# Fitting a minibinder to a LIM domain protein

This site asks a binder to handle opposite charges and exposed hydrophobic groups at once. The target, a LIM zinc-binding domain-containing protein from unclassified Spirochaetota, presents an aspartate-rich helix, another helix mixing lysines with nonpolar residues, and an aromatic strand edge.

Target sequence: MVFTQCDSCGKNFVVKDKTSWDPNLYHFMNMDFCDECYDKLQDLWDDSLHKCGNDMNVFKQKKVEVAKAFCTAATKKKK

Starting minibinder, 83 residues: SKELKRRIEEAIDTAVFLLRQLAKLTSSSKASLKIRNIIKSLMRKLIKKEVMMSDSEKSLNLVIKESTEAINETIRLVKEANN

Folding the sequences together gives this model.
């Protein structure tokens, strides 16, 4: 039995083992997202990344930065 | 392996970056919205934990297949919008 949670909202996921992950669980870098939070993250990426220039490294860094800020903002609200 | 996971992640990043660069080749708001939806749909298929944690050639092949299909459709939309 394996436990994980959404890094943004804290929704819990329980699966039998590491070969049967929930199909509505998303993984980016070292962060996990439930379906609802992932929709929000995709909107944030869409708003911030279409304005990036032609530098793929800046694009990759911005993607990570937005995801981390999203999770940090959610954690502060829960306090 | 960590090397295969890194290759999968780089392939996804490259495909999405290319799709966003292709969207810049048209001024059509309708085409741009469709391309942004293609990107969202692609990311939803590829960033699933079951895909990312499998760390297998099946995952890499899925990334390549889905990315190629998304790129081809995006090119078609850009060409259509610029006619």

Every structure and binding effect here was computed, not measured. Each candidate was made from, and compared with, the best design so far, called the parent. Residues belong to the binder unless marked as the target's.

## The lysine patch and the strand edge

D13E/K24V/E50A gave a large predicted loss. In helix 1, D13 had formed a salt bridge with target K63, and K24 had hydrogen-bonded to the backbone of target G53. E50, in helix 3, had only grazed the surface. The candidate could not be placed reliably, so the responsible swap remained unclear.

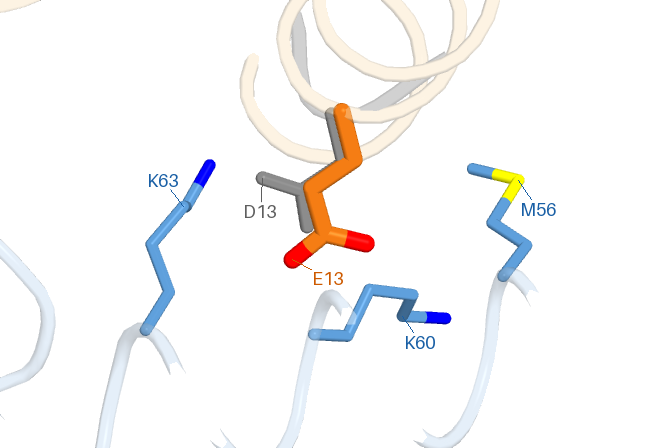
D13E laid onto the parent's pose, with the old side chain gray, the new one orange, and target M56, K60 and K63 blue. Throughout, dashed lines are the polar contacts of just the one model drawn; only those that persist from model to model count as bonds in the text.

With L18I/M43Q/I47S, computed binding went up. In helix 2, Q43 still lay against target W45, lost a backbone hydrogen bond to target Y38, and gained a hydrogen bond to target K63. S47 kept the backbone pairing with target H27 and added a hydrogen bond to target Y38. Position 18 made no lasting contact. Satisfying polar groups while retaining packing may explain the gain, and all three swaps were carried forward.

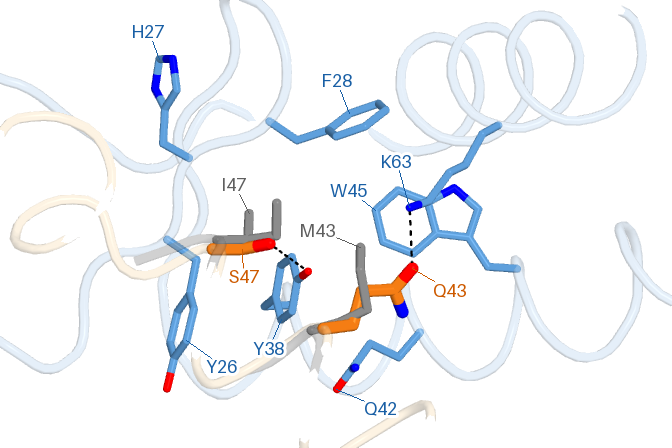
I47S and M43Q among target Y26, H27, F28, Y38, Q42, W45 and K63.

## The acidic helix and its flanks

F17T/K40R/M53L made binding less likely, by the model. F17 had covered target N54, D55, M56 and F59, whereas threonine hardly reached the surface. L53 kept target W21 but lost target H27. R40 added a salt bridge to target D46, apparently too little to offset the missing packing.

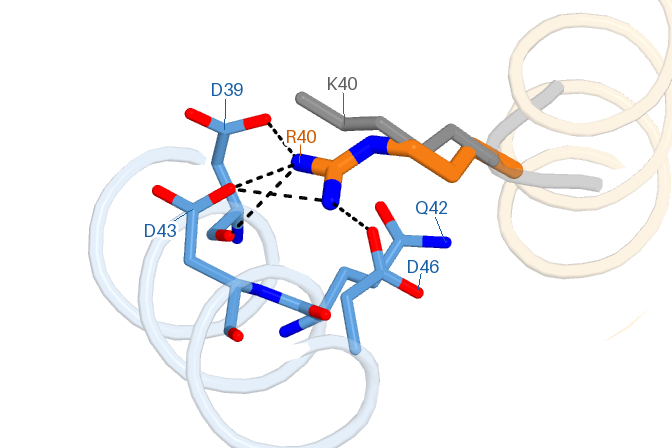
K40R beside target D39, Q42, D43 and D46.

R36N/K48R/E50D left computed binding about level. N36 gave up helix 2's salt bridge from that position to target D46, and D50 loosened against target P23. In the loop, R48 rested on target P23 and Y26 without lysine's hydrogen bonds. These contacts therefore seemed dispensable.

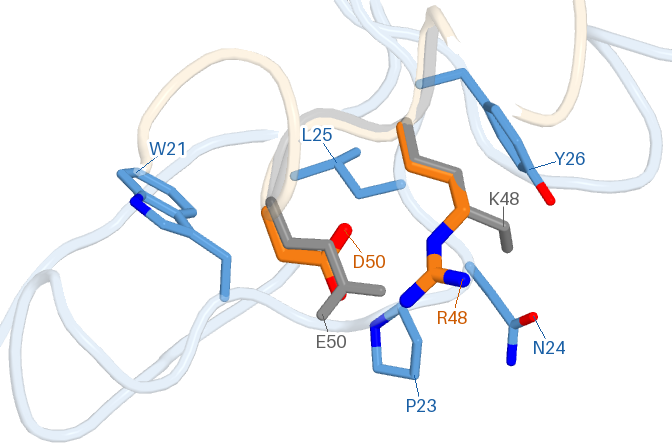
K48R and E50D near target W21, P23, N24, L25 and Y26.

For E10N/R36K/K48R, the prediction hardly moved. N10 replaced a salt bridge to target K60 with a hydrogen bond, K36 preserved the bridge to target D46, and R48 stayed against target Y26. Each kept a former partner, which may explain the tolerance.

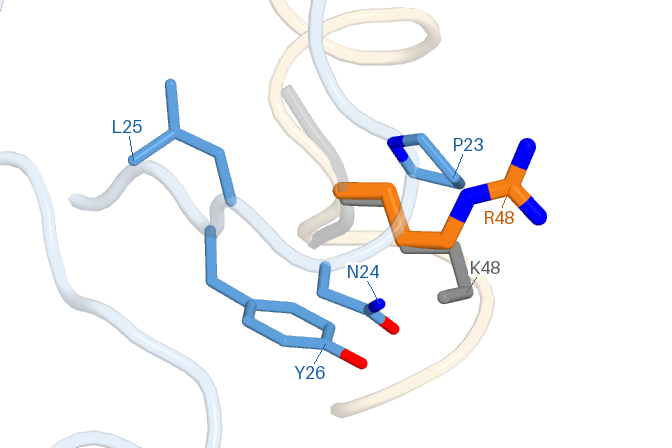
K48R next to target P23, N24, L25 and Y26.

R20K/R36K/R44I sent computed binding sharply down, leaving no dependable complex. R20 had paired with target D46 and lain across target L49 and F59. R44, in helix 2, had bridged target D35 and D39 while resting on target Y26 and Y38. Isoleucine cannot supply that charge. Since R36K had been tolerated, suspicion fell on the other swaps.

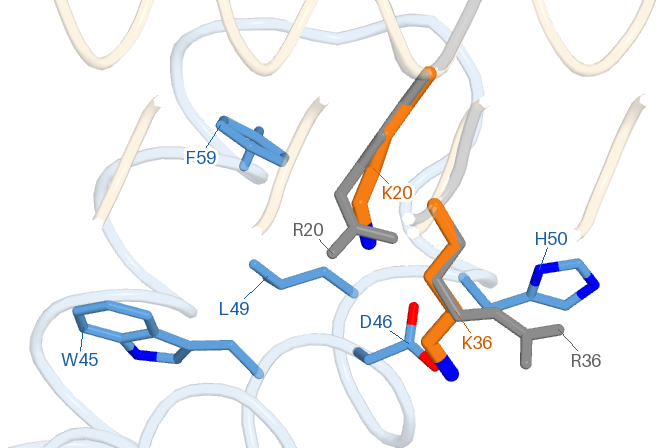
R20K and R36K overlaid on the parent's pose by target W45, D46, L49, H50 and F59.

K40R/R44L/M53Y was far less likely to bind, by the model, and its placement was uncertain. R40 kept its charge, while Y53 put a rigid ring where methionine had met target W21 and H27. Leucine could not replace R44's salt bridges, a plausible cause that was not isolated.

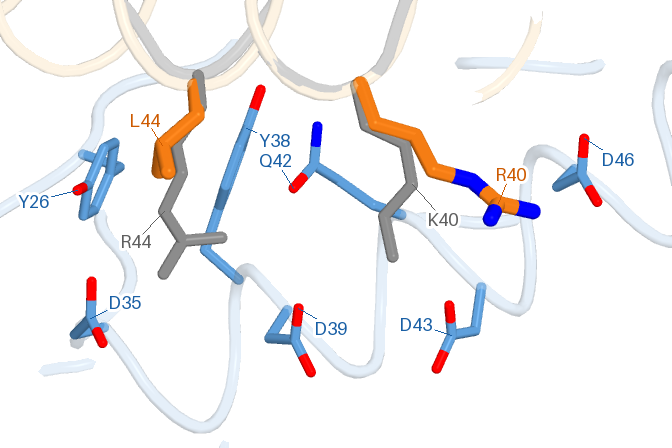
R44L and K40R on the parent's pose, facing target Y26, D35, Y38, D39, Q42, D43 and D46.

Q21N/R44Q/K49W brought a steep predicted loss with no trustworthy geometry. Q21 had reached the backbone of target G53. K49, in helix 3, had paired with target D32 and lain along target W21, L25 and H27. Glutamine and tryptophan can donate hydrogen bonds, but losing positive charge opposite aspartates probably hurt.

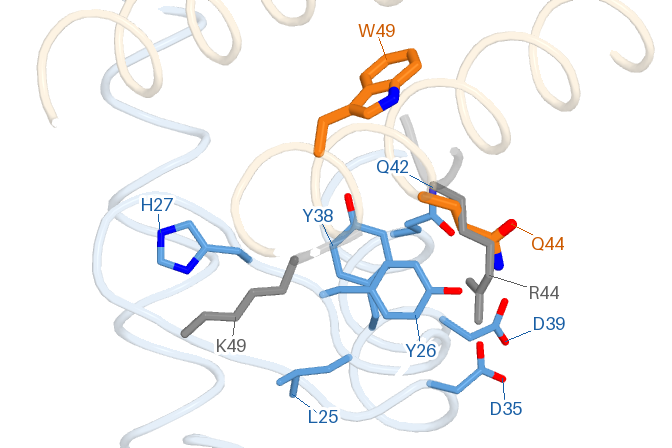
R44Q and K49W superimposed on the parent's pose near target L25, Y26, H27, D35 and D39.

Computed binding fell heavily for R44L/K49H/E50Y, which had no well-defined bound position. Leucine and a mostly neutral histidine removed the same charges, while tyrosine replaced the glutamate against target P23. This again suggested that the target's aspartates needed cationic partners.

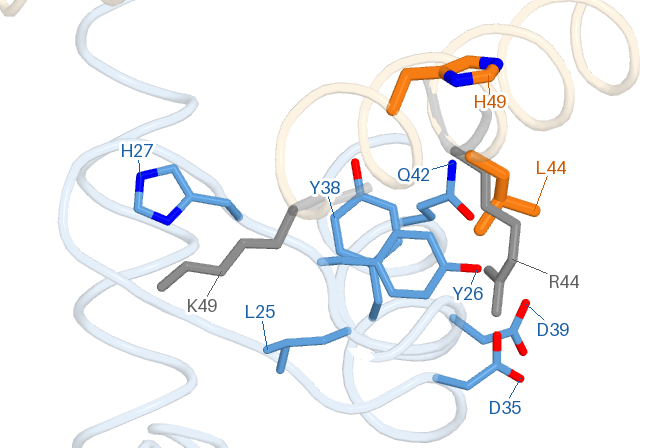
R44L and K49H in the parent's pose, with target L25, Y26, H27, D35 and D39.

## Helix 1 and the interface rim

E9M/T14I/V16F produced a large predicted loss. E9 had hydrogen-bonded to the backbone of target M29, T14 had brushed target M56, and V16 had sat against target F59. Losing that bond or crowding position 16 could be responsible, but there was no reliable structure to check.

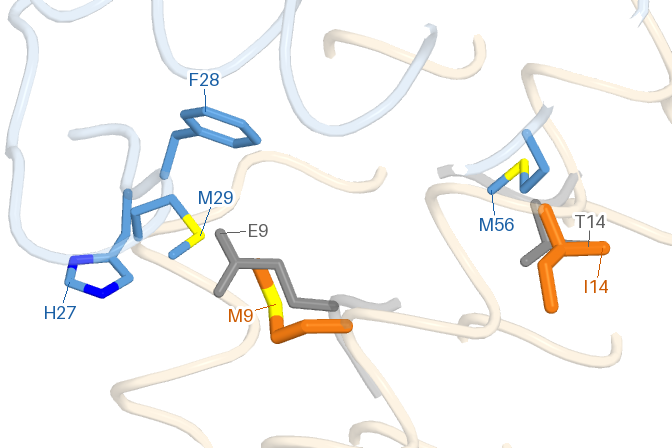
E9M and T14I mapped onto the parent's pose beside target H27, F28, M29 and M56.

With Q21S/K40P/K48V, modelled binding dropped steeply and the orientation became uncertain. K40 had bridged target D39 and D43, and proline both removes that charge and tends to disrupt helices. Shorter side chains also threatened the hydrogen bonds from Q21 to target G53 and from K48 to target P23 and Y26.

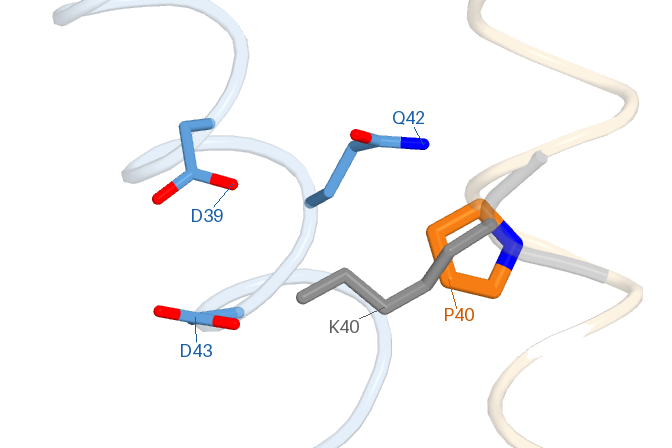
K40P placed on the parent's pose opposite target D39, Q42 and D43.

E9K/E10Y/R20Q was much less likely to bind, by the model, and gave no credible complex. It reversed the charge beside target M29 and removed the charges that E10 and R20 had offered target K60 and D46. A neutral residue had been tolerated at position 10, so positions 9 and 20, or tyrosine's bulk, were likelier causes.

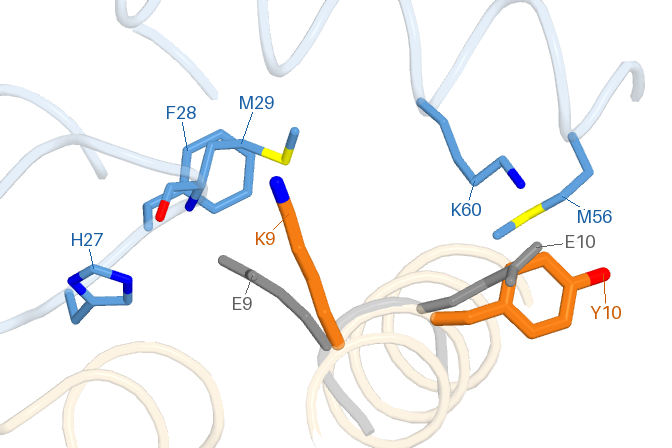
E9K and E10Y over the parent's pose, near target H27, F28, M29, M56 and K60.

I8K/D13L/E69K delivered a predicted gain. L13 traded the salt bridge with target K63 for packing against target K60 and K63, plausibly because lysine's hydrocarbon stem suits a nonpolar neighbour. T14 settled against target M56 and K24 reached the backbone of target C52, although E10 and K40 lost bridges to target K60 and D39. K8 and K69 made no persistent contact, but could have contributed through overall charge. This candidate became the parent.

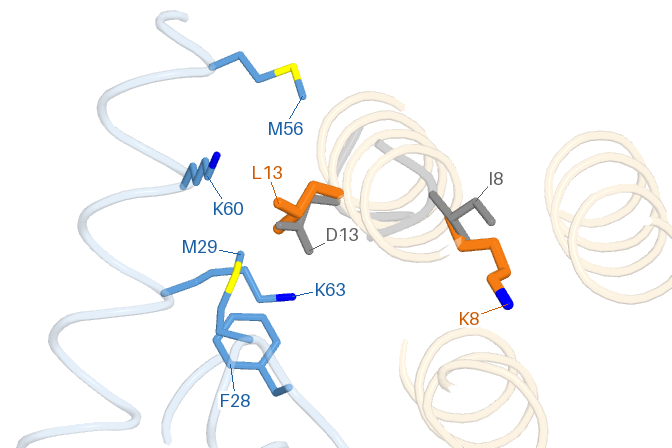
D13L and I8K with target F28, M29, M56, K60 and K63.

K5L/E9F/E50K drove computed binding far down, with no secure placement. K5 had hydrogen-bonded to target H27 and the backbone of target M29, which leucine's side chain cannot do. F9 added bulk beside target M29, and K50 reversed a peripheral charge. Any of these could have contributed.

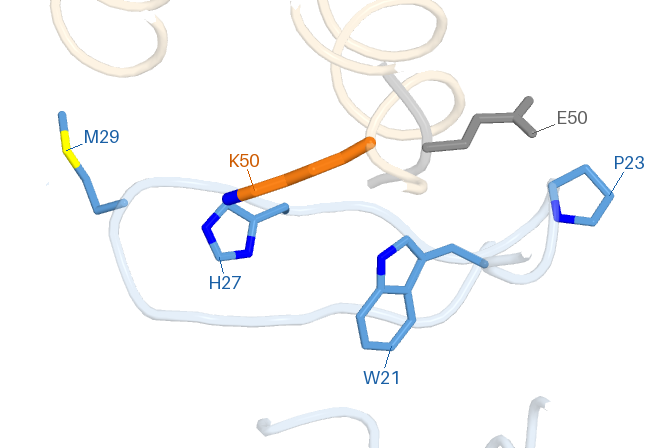
E50K set on the parent's pose, with target W21, P23, H27 and M29.

## Around the target's tyrosines

E9L/L13T/S47R incurred a large predicted loss, and its new contacts could not be established. L9 removed the acid beside target M29, and T13 offered the target's lysines less nonpolar surface. Arginine may also have been too long for serine's place between target H27 and Y38.

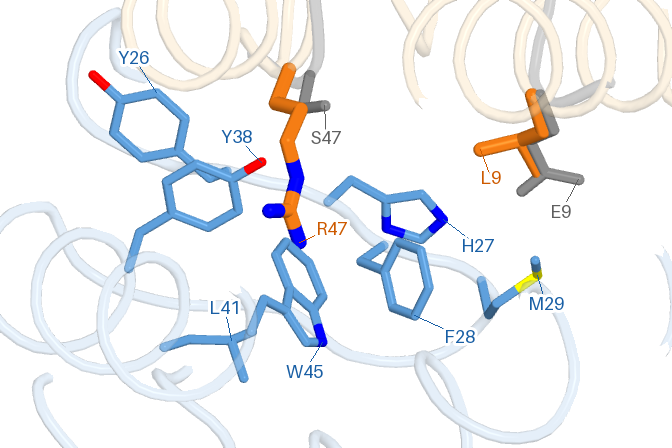
S47R and E9L laid over the parent's pose among target Y26, H27, M29, Y38 and W45.

F17V/R20M/R44Y made binding far less likely, by the model. Of phenylalanine's partners, V17 retained only target M56. M20 still touched target L49 and F59 but lost the bridge to target D46. Y44 packed broadly and hydrogen-bonded to target Y26 and D35, yet formed no salt bridges. Neutral contacts apparently could not compensate for the lost charges and the ring at position 17.

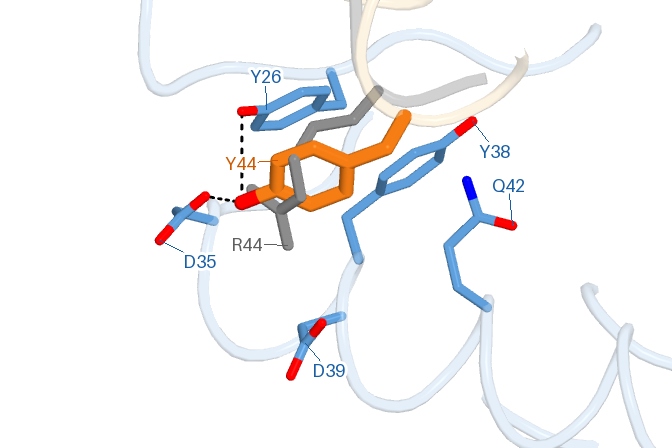
R44Y amid target Y26, D35, Y38, D39 and Q42.

For E9L/L13E/S47W, computed binding plunged. W47 lay against target W21, abandoning target Y38 and the backbone pairing with target H27. L9 lost target M29, and E13 kept only target K60. K5 and R44 shed contacts too, suggesting that the bulky ring had shifted the binder.

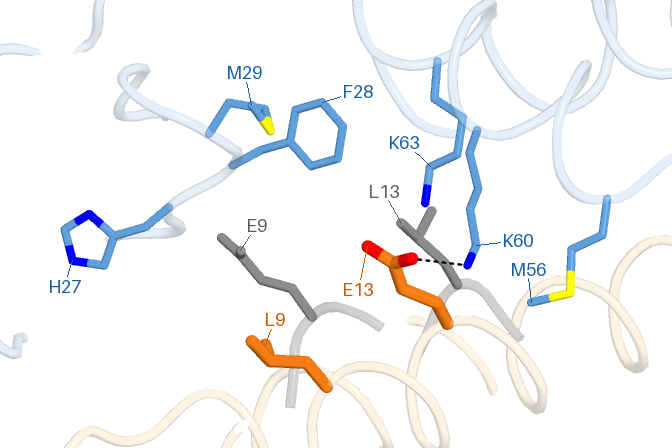
L13E and E9L alongside target H27, F28, M29, M56, K60 and K63.

L13E/K24N/R44Y resulted in a heavy predicted loss. E13 restored a salt bridge to target K63 but left target K60. N24 no longer reached the backbone of target C52 and G53. Y44 hydrogen-bonded to target D39, which seemed a poor substitute for arginine's charge pairing.

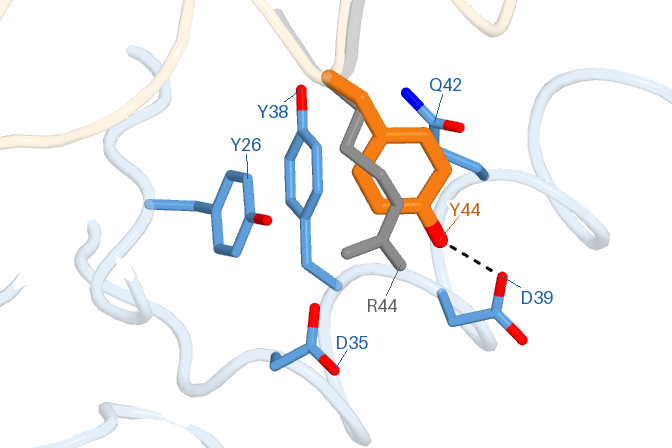
R44Y against target Y26, D35, Y38, D39 and Q42.

## The whole interface

The best design combined L18I/M43Q/I47S with I8K/D13L/E69K. Its interface was confidently modelled, and its predicted binding was far above that of the start.

Final sequence: SKELKRRKEEAILTAVFILRQLAKLTSSSKASLKIRNIIKSLQRKLSKKEVMMSDSEKSLNLVIKESTKAINETIRLVKEANN

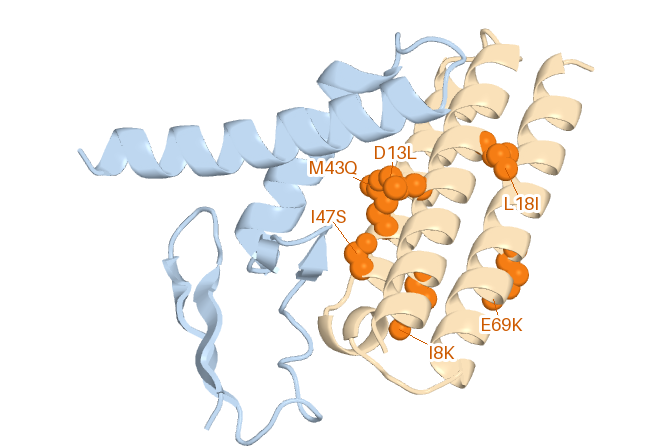
The final complex, with the target pale blue, the binder pale orange and side chains changed from the start as orange spheres.

Because swaps always came in groups, preferences at single positions remain inferences. The predictions favored positive side chains opposite the target's acids: R44 at target D35 and D39, R20 at target D46, K40 at target D43, and K49 at target D32. They favored an aromatic F17 over target M56 and F59, with V16 alongside and a nonpolar L13 on the target's lysine stems.

Hydrogen bonds completed the favored interface, with a small S47 at target H27 and Y38, Q43 toward target K63, and the long K5 and K24 reaching the target's backbone. Positions 10, 36, 48 and 50 tolerated modest polar swaps. The predictions argued against neutralizing R44, R20 or K49, shrinking F17, replacing E9, putting bulk at position 47, placing glutamate at position 13, or introducing proline into helix 2.